Researcher: An exposed valine, set between a glycine and an aspartate, marks the site on this DUF3060 domain-containing protein.

The target sequence is: MIALALALAAQVGTASVASGEPIRIAGVEQQRTIACEGRDVFVAGVDHQLTFTGACASLTLVGTDNTIIIGLKPGALVKVEGTGHNVRWKSDREPQVRVVGVDNQIERQVR

The starting 67-residue minibinder is: NIFDELAKKLETLSAEELRELLEILKKIIKRYADDPYDPVVRFLFRVFHYAKKLYLRKKKREGKAAQ

Predicted starting complex, target first:
Amino acid sequence: MIALALALAAQVGTASVASGEPIRIAGVEQQRTIACEGRDVFVAGVDHQLTFTGACASLTLVGTDNTIIIGLKPGALVKVEGTGHNVRWKSDREPQVRVVGVDNQIERQVR
Amino acid sequence: NIFDELAKKLETLSAEELRELLEILKKIIKRYADDPYDPVVRFLFRVFHYAKKLYLRKKKREGKAAQ
């Protein structure tokens, strides 16, 4: 008759899964398709056309006239700064979007 | 102010002159885009965007511009 120790479980966490090294794309006019594998994404420059597959941890985009198609983890942070960006995102839940600048479009990609 | 003065000068350029400028700007941006929060790099992004808009507008109006 030993009924012990079921009440202390509130602190049991699993080790968090760390993201790998961030994906960094800088420059001009790069056209790439990259599997995120849970990584943070940083894009800088102009006229990029990029597709990020899978579920990215975040997106930070700075520059002008970049076109991004990106899959995101639920609630991921999306930071966009600049002008003329087009970002189409896919996620099970609305990302946290912060936009600074003009003429930017950040929309959910249907299907 | 400095951007506004530059923008006025850009508006006087031909489509061909703007195309050449955009190529120069791309080379500069490619070298420095790793530091996109630098005020000079941000200024270059603004200049690039505006020059590209002007180029596309003038190209559309001119069709087959002769020199």

How do they meet?

Modeller: Binder helices 2 and 3 cover that valine, target Val46, and the loop between them reaches target Val62. Acidic target residues line the edges. All structures and binding effects here come from computation, not measurement.

Researcher: The first round makes Asp34→Glu and Tyr37→Phe in the binder's loop, and Phe45→Ala and Phe48→Asn in helix 3. On the target, Asp34 grazes Arg24 and Ala26, Tyr37 meets Val62, Phe45 covers Gly45, Val46, Val62 and Gly63, and Phe48 meets Val46 and Asp47. Is binding preserved?

Modeller: No, predicted binding falls sharply, with no reliable pose. Removing two rings from around target Val46 probably costs nonpolar packing. The start remains the parent sequence, which changes only when a variant improves on it.

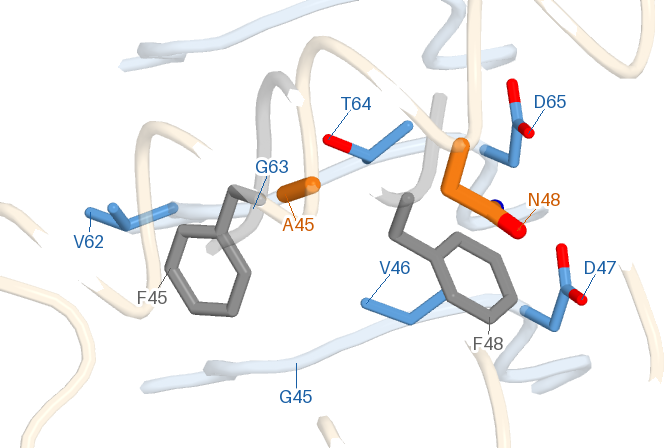
Phe45→Ala and Phe48→Asn near target Val46, Asp47 and Val62, with old side chains gray, new ones orange and target residues blue. The close-ups each come from a single predicted structure, whose polar contacts are dashed; the discussion ignores those that don't recur across predictions.

Researcher: Give me a call on Ala33→Tyr, Asp34→Phe, Tyr37→Arg and His49→Asn. Loop residue Ala33 skims target Ala26, Gly27, Ala44 and Gly45. His49, in helix 3, touches target Thr64 and Thr83 and hydrogen-bonds to Asp65.

Modeller: Cut; modelled binding is far worse, and placement is uncertain. Tyrosine may be too large so near the target backbone.

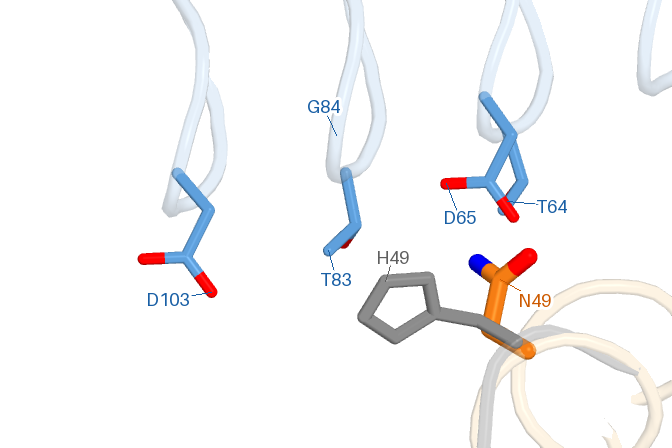
His49→Asn, overlaid on the parent's pose, near target Thr64, Asp65 and Thr83.

Researcher: Do Lys9→Val, Lys30→Asn, Asp34→Ala and Arg42→Gln weaken or strengthen binding? Lys9 in helix 1 has no steady contact, Lys30 in helix 2 brushes target Gly27 and Val28, and Arg42 in helix 3 forms a salt bridge with target Glu81.

Modeller: They strengthen predicted binding, and all four enter the parent sequence. Asn30 rests against target Val28 and hydrogen-bonds to its backbone, while Gln42 gives up the salt bridge. The new bond may outweigh that loss, though no substitution is isolated.

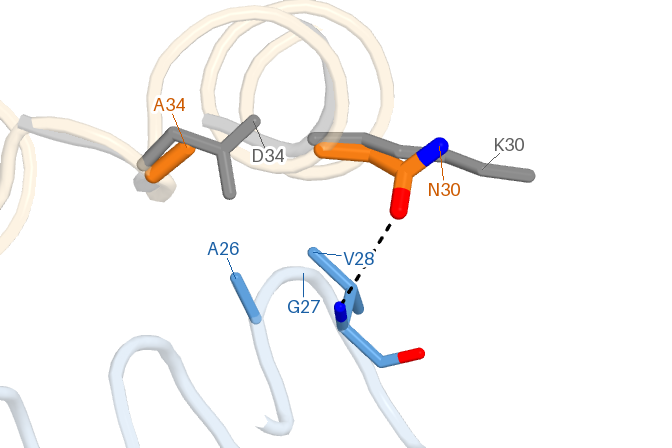
Lys30→Asn and Asp34→Ala beside target Ala26, Gly27 and Val28.

Researcher: Ile29, in helix 2, lies against target Val28 and Val46. Is binding preserved with Ile29→Met, Phe45→Leu and Phe48→Gln?

Modeller: No, it's predicted to be greatly reduced, without a dependable pose. All three original residues touch target Val46, so the fit around it plausibly suffers.

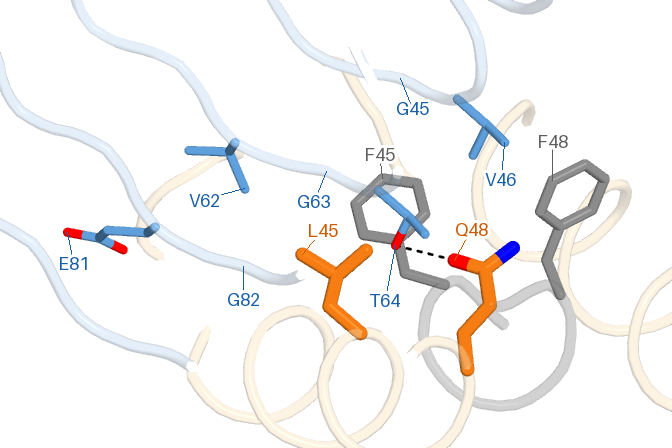
Phe45→Leu and Phe48→Gln near target Gly45, Val46 and Val62.

Researcher: Asn30→Gln and Phe48→Met alter partners of target Val28 and Val46, respectively. Keep, cut, or indifferent?

Modeller: Cut; computed binding worsens. Gln30 retains the backbone bond but shifts its packing to target Gly27, and Met48 holds target Val46 while leaving Asp47. These more flexible side chains may cost more to fix in place.

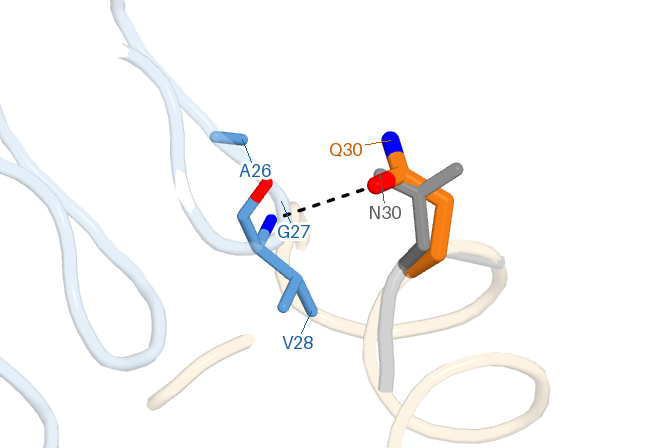
Asn30→Gln beside target Ala26, Gly27 and Val28.

Researcher: Lys26, in helix 2, touches target Val28 and forms a salt bridge with Glu29. Does Lys26→Asn with Phe48→His weaken or strengthen binding?

Modeller: Strengthens, by prediction, and both carry forward. Asn26 keeps target Val28, His48 keeps Val46, and binder Asn30 gains packing against Gly27. The Glu29 bridge goes, as does one between binder Lys52 and target Asp65. Histidine may suit this spot by offering a more polar ring beside the acidic edge, but the credit belongs to the pair.

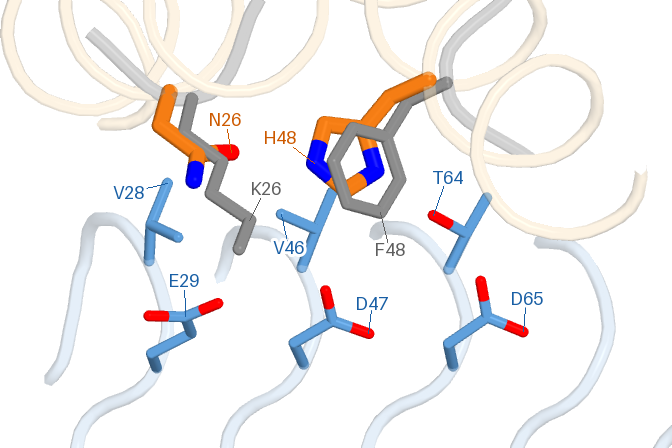
Lys26→Asn and Phe48→His near target Val28, Glu29, Val46 and Asp47.

Researcher: Lys52, in helix 3, still pairs with target Asp47. Is binding preserved with Ile29→Asn, Ala33→His and Lys52→Asn?

Modeller: No, expected binding drops steeply, and no clear pose emerges. Losing both a nonpolar partner for the target valines and a charge partner for Asp47 could explain it.

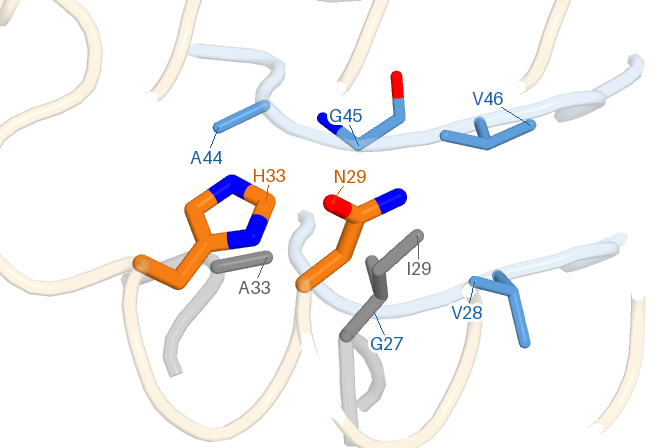
Ala33→His and Ile29→Asn near target Gly27, Val28 and Val46.

Researcher: What's your call on Tyr37→Arg, Gln42→Glu and Lys52→Gly? Tyr37 leans on target Val62, which Gln42 only grazes.

Modeller: Cut; predicted binding is much worse, with the pose unresolved. Glycine cannot pair with target Asp47 and may loosen the helix, while glutamate might repel target Glu81.

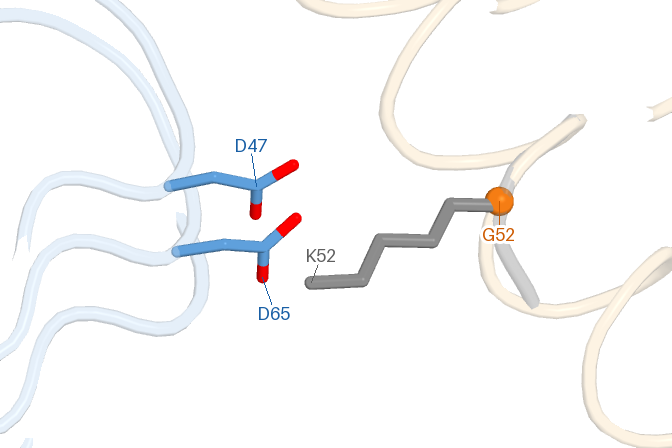
Lys52→Gly, overlaid on the parent's pose, near target Asp47 and Asp65.

Researcher: Do Asn26→Asp, Ile29→Phe, Asn30→Phe and His49→Asp weaken or strengthen binding? The first three positions touch target Val28, and His49 bonds to target Asp65.

Modeller: They weaken modelled binding greatly, leaving no trustworthy pose. The added carboxylates would probably face target Glu29 and Asp65, and phenylalanine cannot make asparagine's side-chain hydrogen bonds.

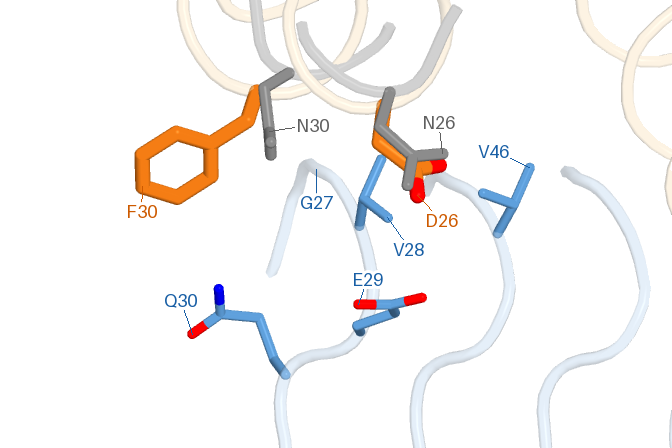
Asn30→Phe and Asn26→Asp, overlaid on the parent's pose, near target Val28 and Glu29.

Researcher: Asn26→Phe and Lys52→Tyr put rings at positions touching target Val28 and Asp47. Is binding preserved?

Modeller: No, it's computed to be far weaker, and the docking is uncertain. Tyrosine lacks the charge for the Asp47 salt bridge, which may be part of the cause.

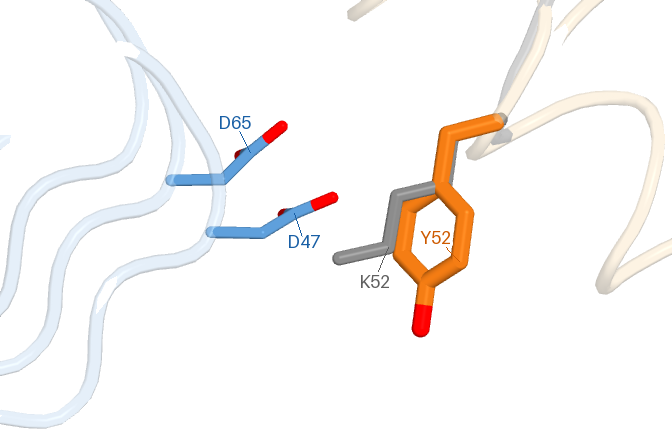
Lys52→Tyr, overlaid on the parent's pose, near target Asp47 and Asp65.

Researcher: Ile29→Met and Tyr37→Trp change residues resting on target Val28, Val46 and Val62. Keep or cut?

Modeller: Cut; predicted binding worsens greatly. Yet Met29 retains both its valines, and Trp37 keeps target Val62, adds Phe42 and Thr60, and hydrogen-bonds to Glu81. Binder Asn30 loses its packing against target Gly27, but the contacts don't explain so large a drop.

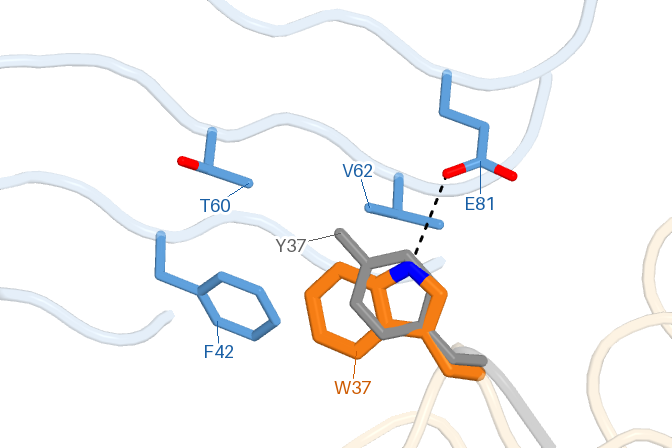
Tyr37→Trp near target Phe42, Thr60, Val62 and Glu81.

Researcher: Do Asn26→Tyr, Ile29→Tyr and Lys52→His, at the contacts with target Val28, Val46 and Asp47, weaken or strengthen binding?

Modeller: They weaken it severely in the prediction, with no settled pose. Two tyrosines may crowd target Val28, and the shorter, mostly neutral histidine is probably a poor substitute for lysine.

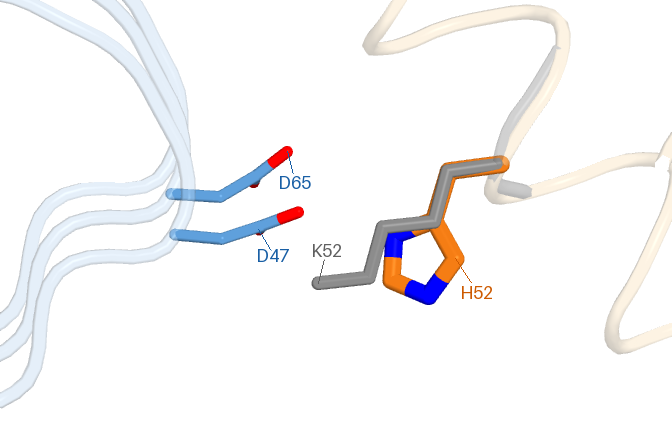
Lys52→His, overlaid on the parent's pose, near target Asp47 and Asp65.

Researcher: Is binding preserved when Tyr37→Thr and Lys52→Ile replace partners of target Val62 and Asp47?

Modeller: No, modelled binding is much reduced, and placement is unreliable. Threonine may fall short of the valine, and isoleucine offers the aspartate no charge.

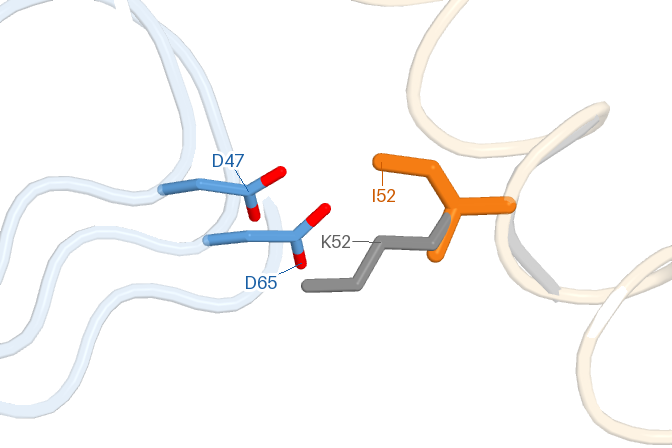
Lys52→Ile, overlaid on the parent's pose, near target Asp47 and Asp65.

Researcher: Give me a call on Asn1→Ser with His48→Arg. The binder's terminal Asn1 makes no lasting contact, while His48 sits against target Val46.

Modeller: Cut; expected binding is far worse, with no convincing pose. Arginine is the likelier cause, suggesting that shape matters more here than a positive charge near target Asp47.

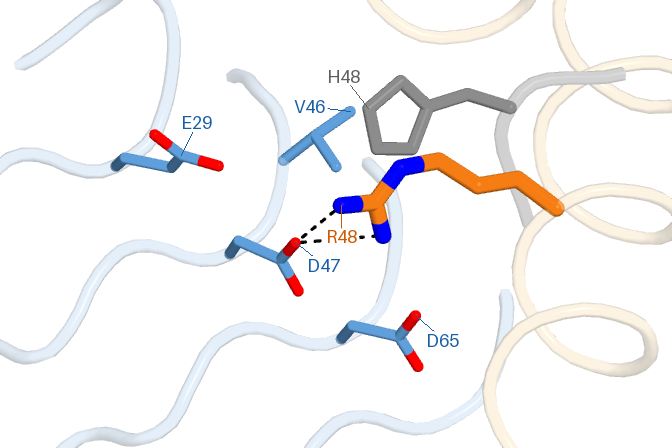
His48→Arg near target Glu29, Val46, Asp47 and Asp65.

Researcher: Do Pro36→Ala, Lys53→His and Arg61→Glu weaken or strengthen binding? Loop residue Pro36 contacts target Phe42, Ala44 and Val62. The other two, in helix 3, have no steady target partner.

Modeller: They strengthen computed binding and join the parent sequence. Ala36 retains only target Val62, and His53 and Glu61 gain no partners, so the contacts don't explain the improvement. Loop flexibility or overall charge might contribute.

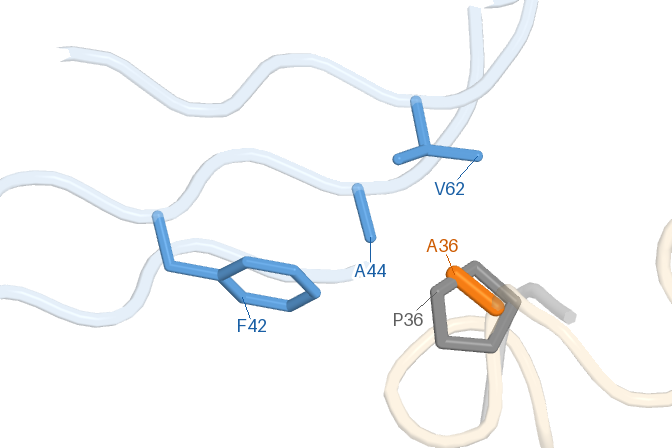
Pro36→Ala near target Phe42, Ala44 and Val62.

Researcher: Ala33→Met, Tyr37→Gln and Phe45→Leu change the residues over target Gly45 and Val62. Is binding preserved?

Modeller: No, predicted binding falls heavily, without a clear pose. Glycines leave the target backbone exposed, and leucine probably covers that flat surface less well than a ring.

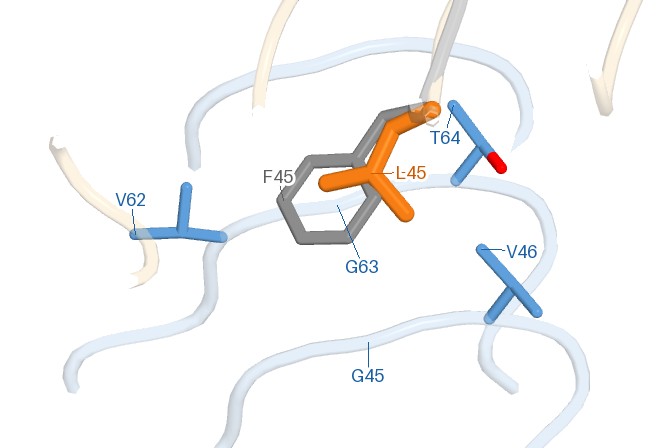
Phe45→Leu, overlaid on the parent's pose, near target Gly45, Val46, Val62 and Gly63.

Researcher: Keep or cut Ala34→Leu, Ala36→Ser, Tyr37→Trp and Lys52→Arg? On the target, Ala34 brushes Ala26 and Phe42, Ala36 and Tyr37 meet Val62, and Lys52 pairs with Asp47.

Modeller: Cut; modelled binding is far worse and the pose doubtful, although arginine preserves the charge. Extra bulk in the loop may be responsible, but this round cannot separate the substitutions.

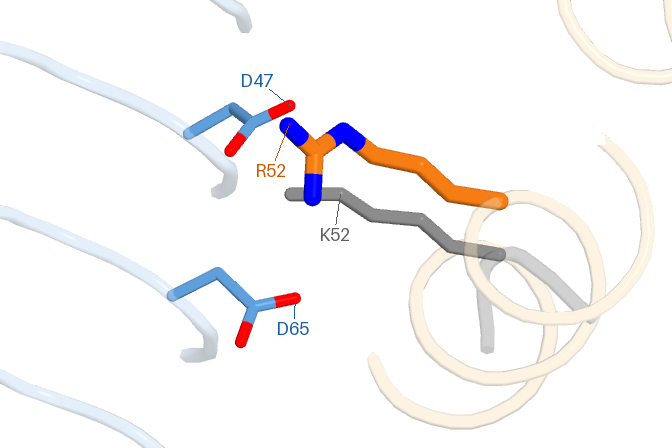
Lys52→Arg near target Asp47 and Asp65.

Researcher: Do Ile29→Leu, Ala33→Met and Phe45→Ala, at positions surrounding target Gly45 and Val46, weaken or strengthen binding?

Modeller: They greatly weaken predicted binding. Leu29 loses target Val28, Ala45 makes only a backbone hydrogen bond to target Thr64, and Lys52 loses its packing against Asp47. Met33 settles on target Ala44 and Gly45, and His49 against Asp65, but these gains apparently cannot make up the difference.

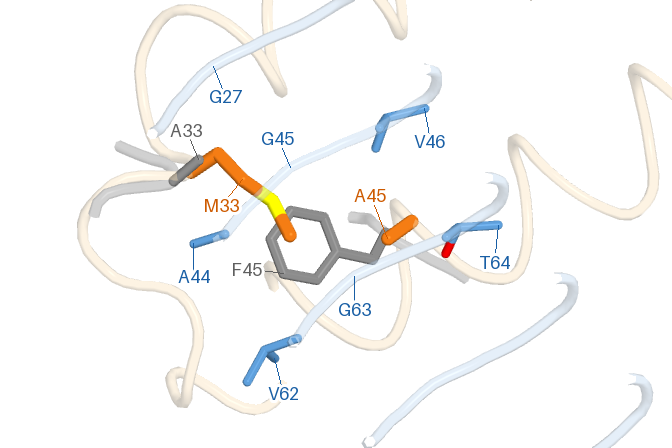
Ala33→Met and Phe45→Ala near target Ala44, Gly45, Val46 and Thr64.

Researcher: Is binding preserved with Asn26→His, Ala33→Val, Gln42→Lys and Phe45→Tyr? Asn26 meets target Val28, Ala33 and Gln42 make only glancing contact, and Phe45 covers the glycines and neighbouring valines.

Modeller: No, computed binding is much reduced. Still, His26 adds target Glu29, Val33 presses on Ala26 and Gly27, and Lys42 bridges to Glu81. Tyr45 keeps the ring's contacts and hydrogen-bonds to the backbone of target Gly45, while His48 bonds to Asp47. These contacts don't explain the loss; burying polar groups may cost more than the bonds repay.

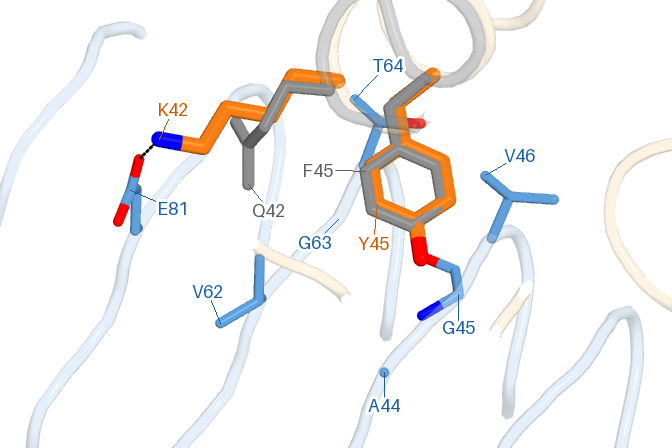
Phe45→Tyr and Gln42→Lys near target Gly45, Val46, Val62 and Glu81.

Researcher: Which design is best overall?

Modeller: The one carrying Lys9→Val, Lys26→Asn, Lys30→Asn, Asp34→Ala, Pro36→Ala, Arg42→Gln, Phe48→His, Lys53→His and Arg61→Glu. It is predicted to bind far better than the start, with a confidently modelled interface.

Its sequence is: NIFDELAKVLETLSAEELRELLEILNKIINRYAADAYDPVVQFLFRVHHYAKHLYLRKKKEEGKAAQ

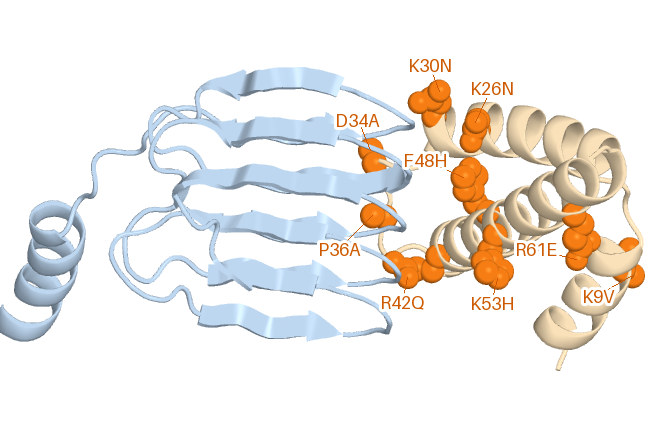
The final complex, with the target pale blue, the binder pale orange and side chains that differ from the start as orange spheres.

Researcher: What does this target want from a binder?

Modeller: The predictions favor closely fitting nonpolar cover for its valines and glycines: binder Ile29 against target Val28 and Val46, Phe45 across Gly45, Val46, Val62 and Gly63, and Tyr37 on Val62. Around that core they favor compact polar residues, with binder Asn26 on target Val28, Asn30 bonding to that valine's backbone, His48 on Val46 and His49 bonding to Asp65. Binder Lys52 supplies the charge for target Asp47, and loop positions 33, 34 and 36 stay small.

They disfavor a bulkier loop, acidic residues facing the acidic edge, and replacing binder Ile29, Tyr37, Phe45 or Lys52. Every round combines substitutions, so these preferences are inferences. Avoid judging by added contacts alone: predicted binding improves in designs that give up the salt bridges to target Glu29 and Glu81, and falls in some that gain hydrogen bonds.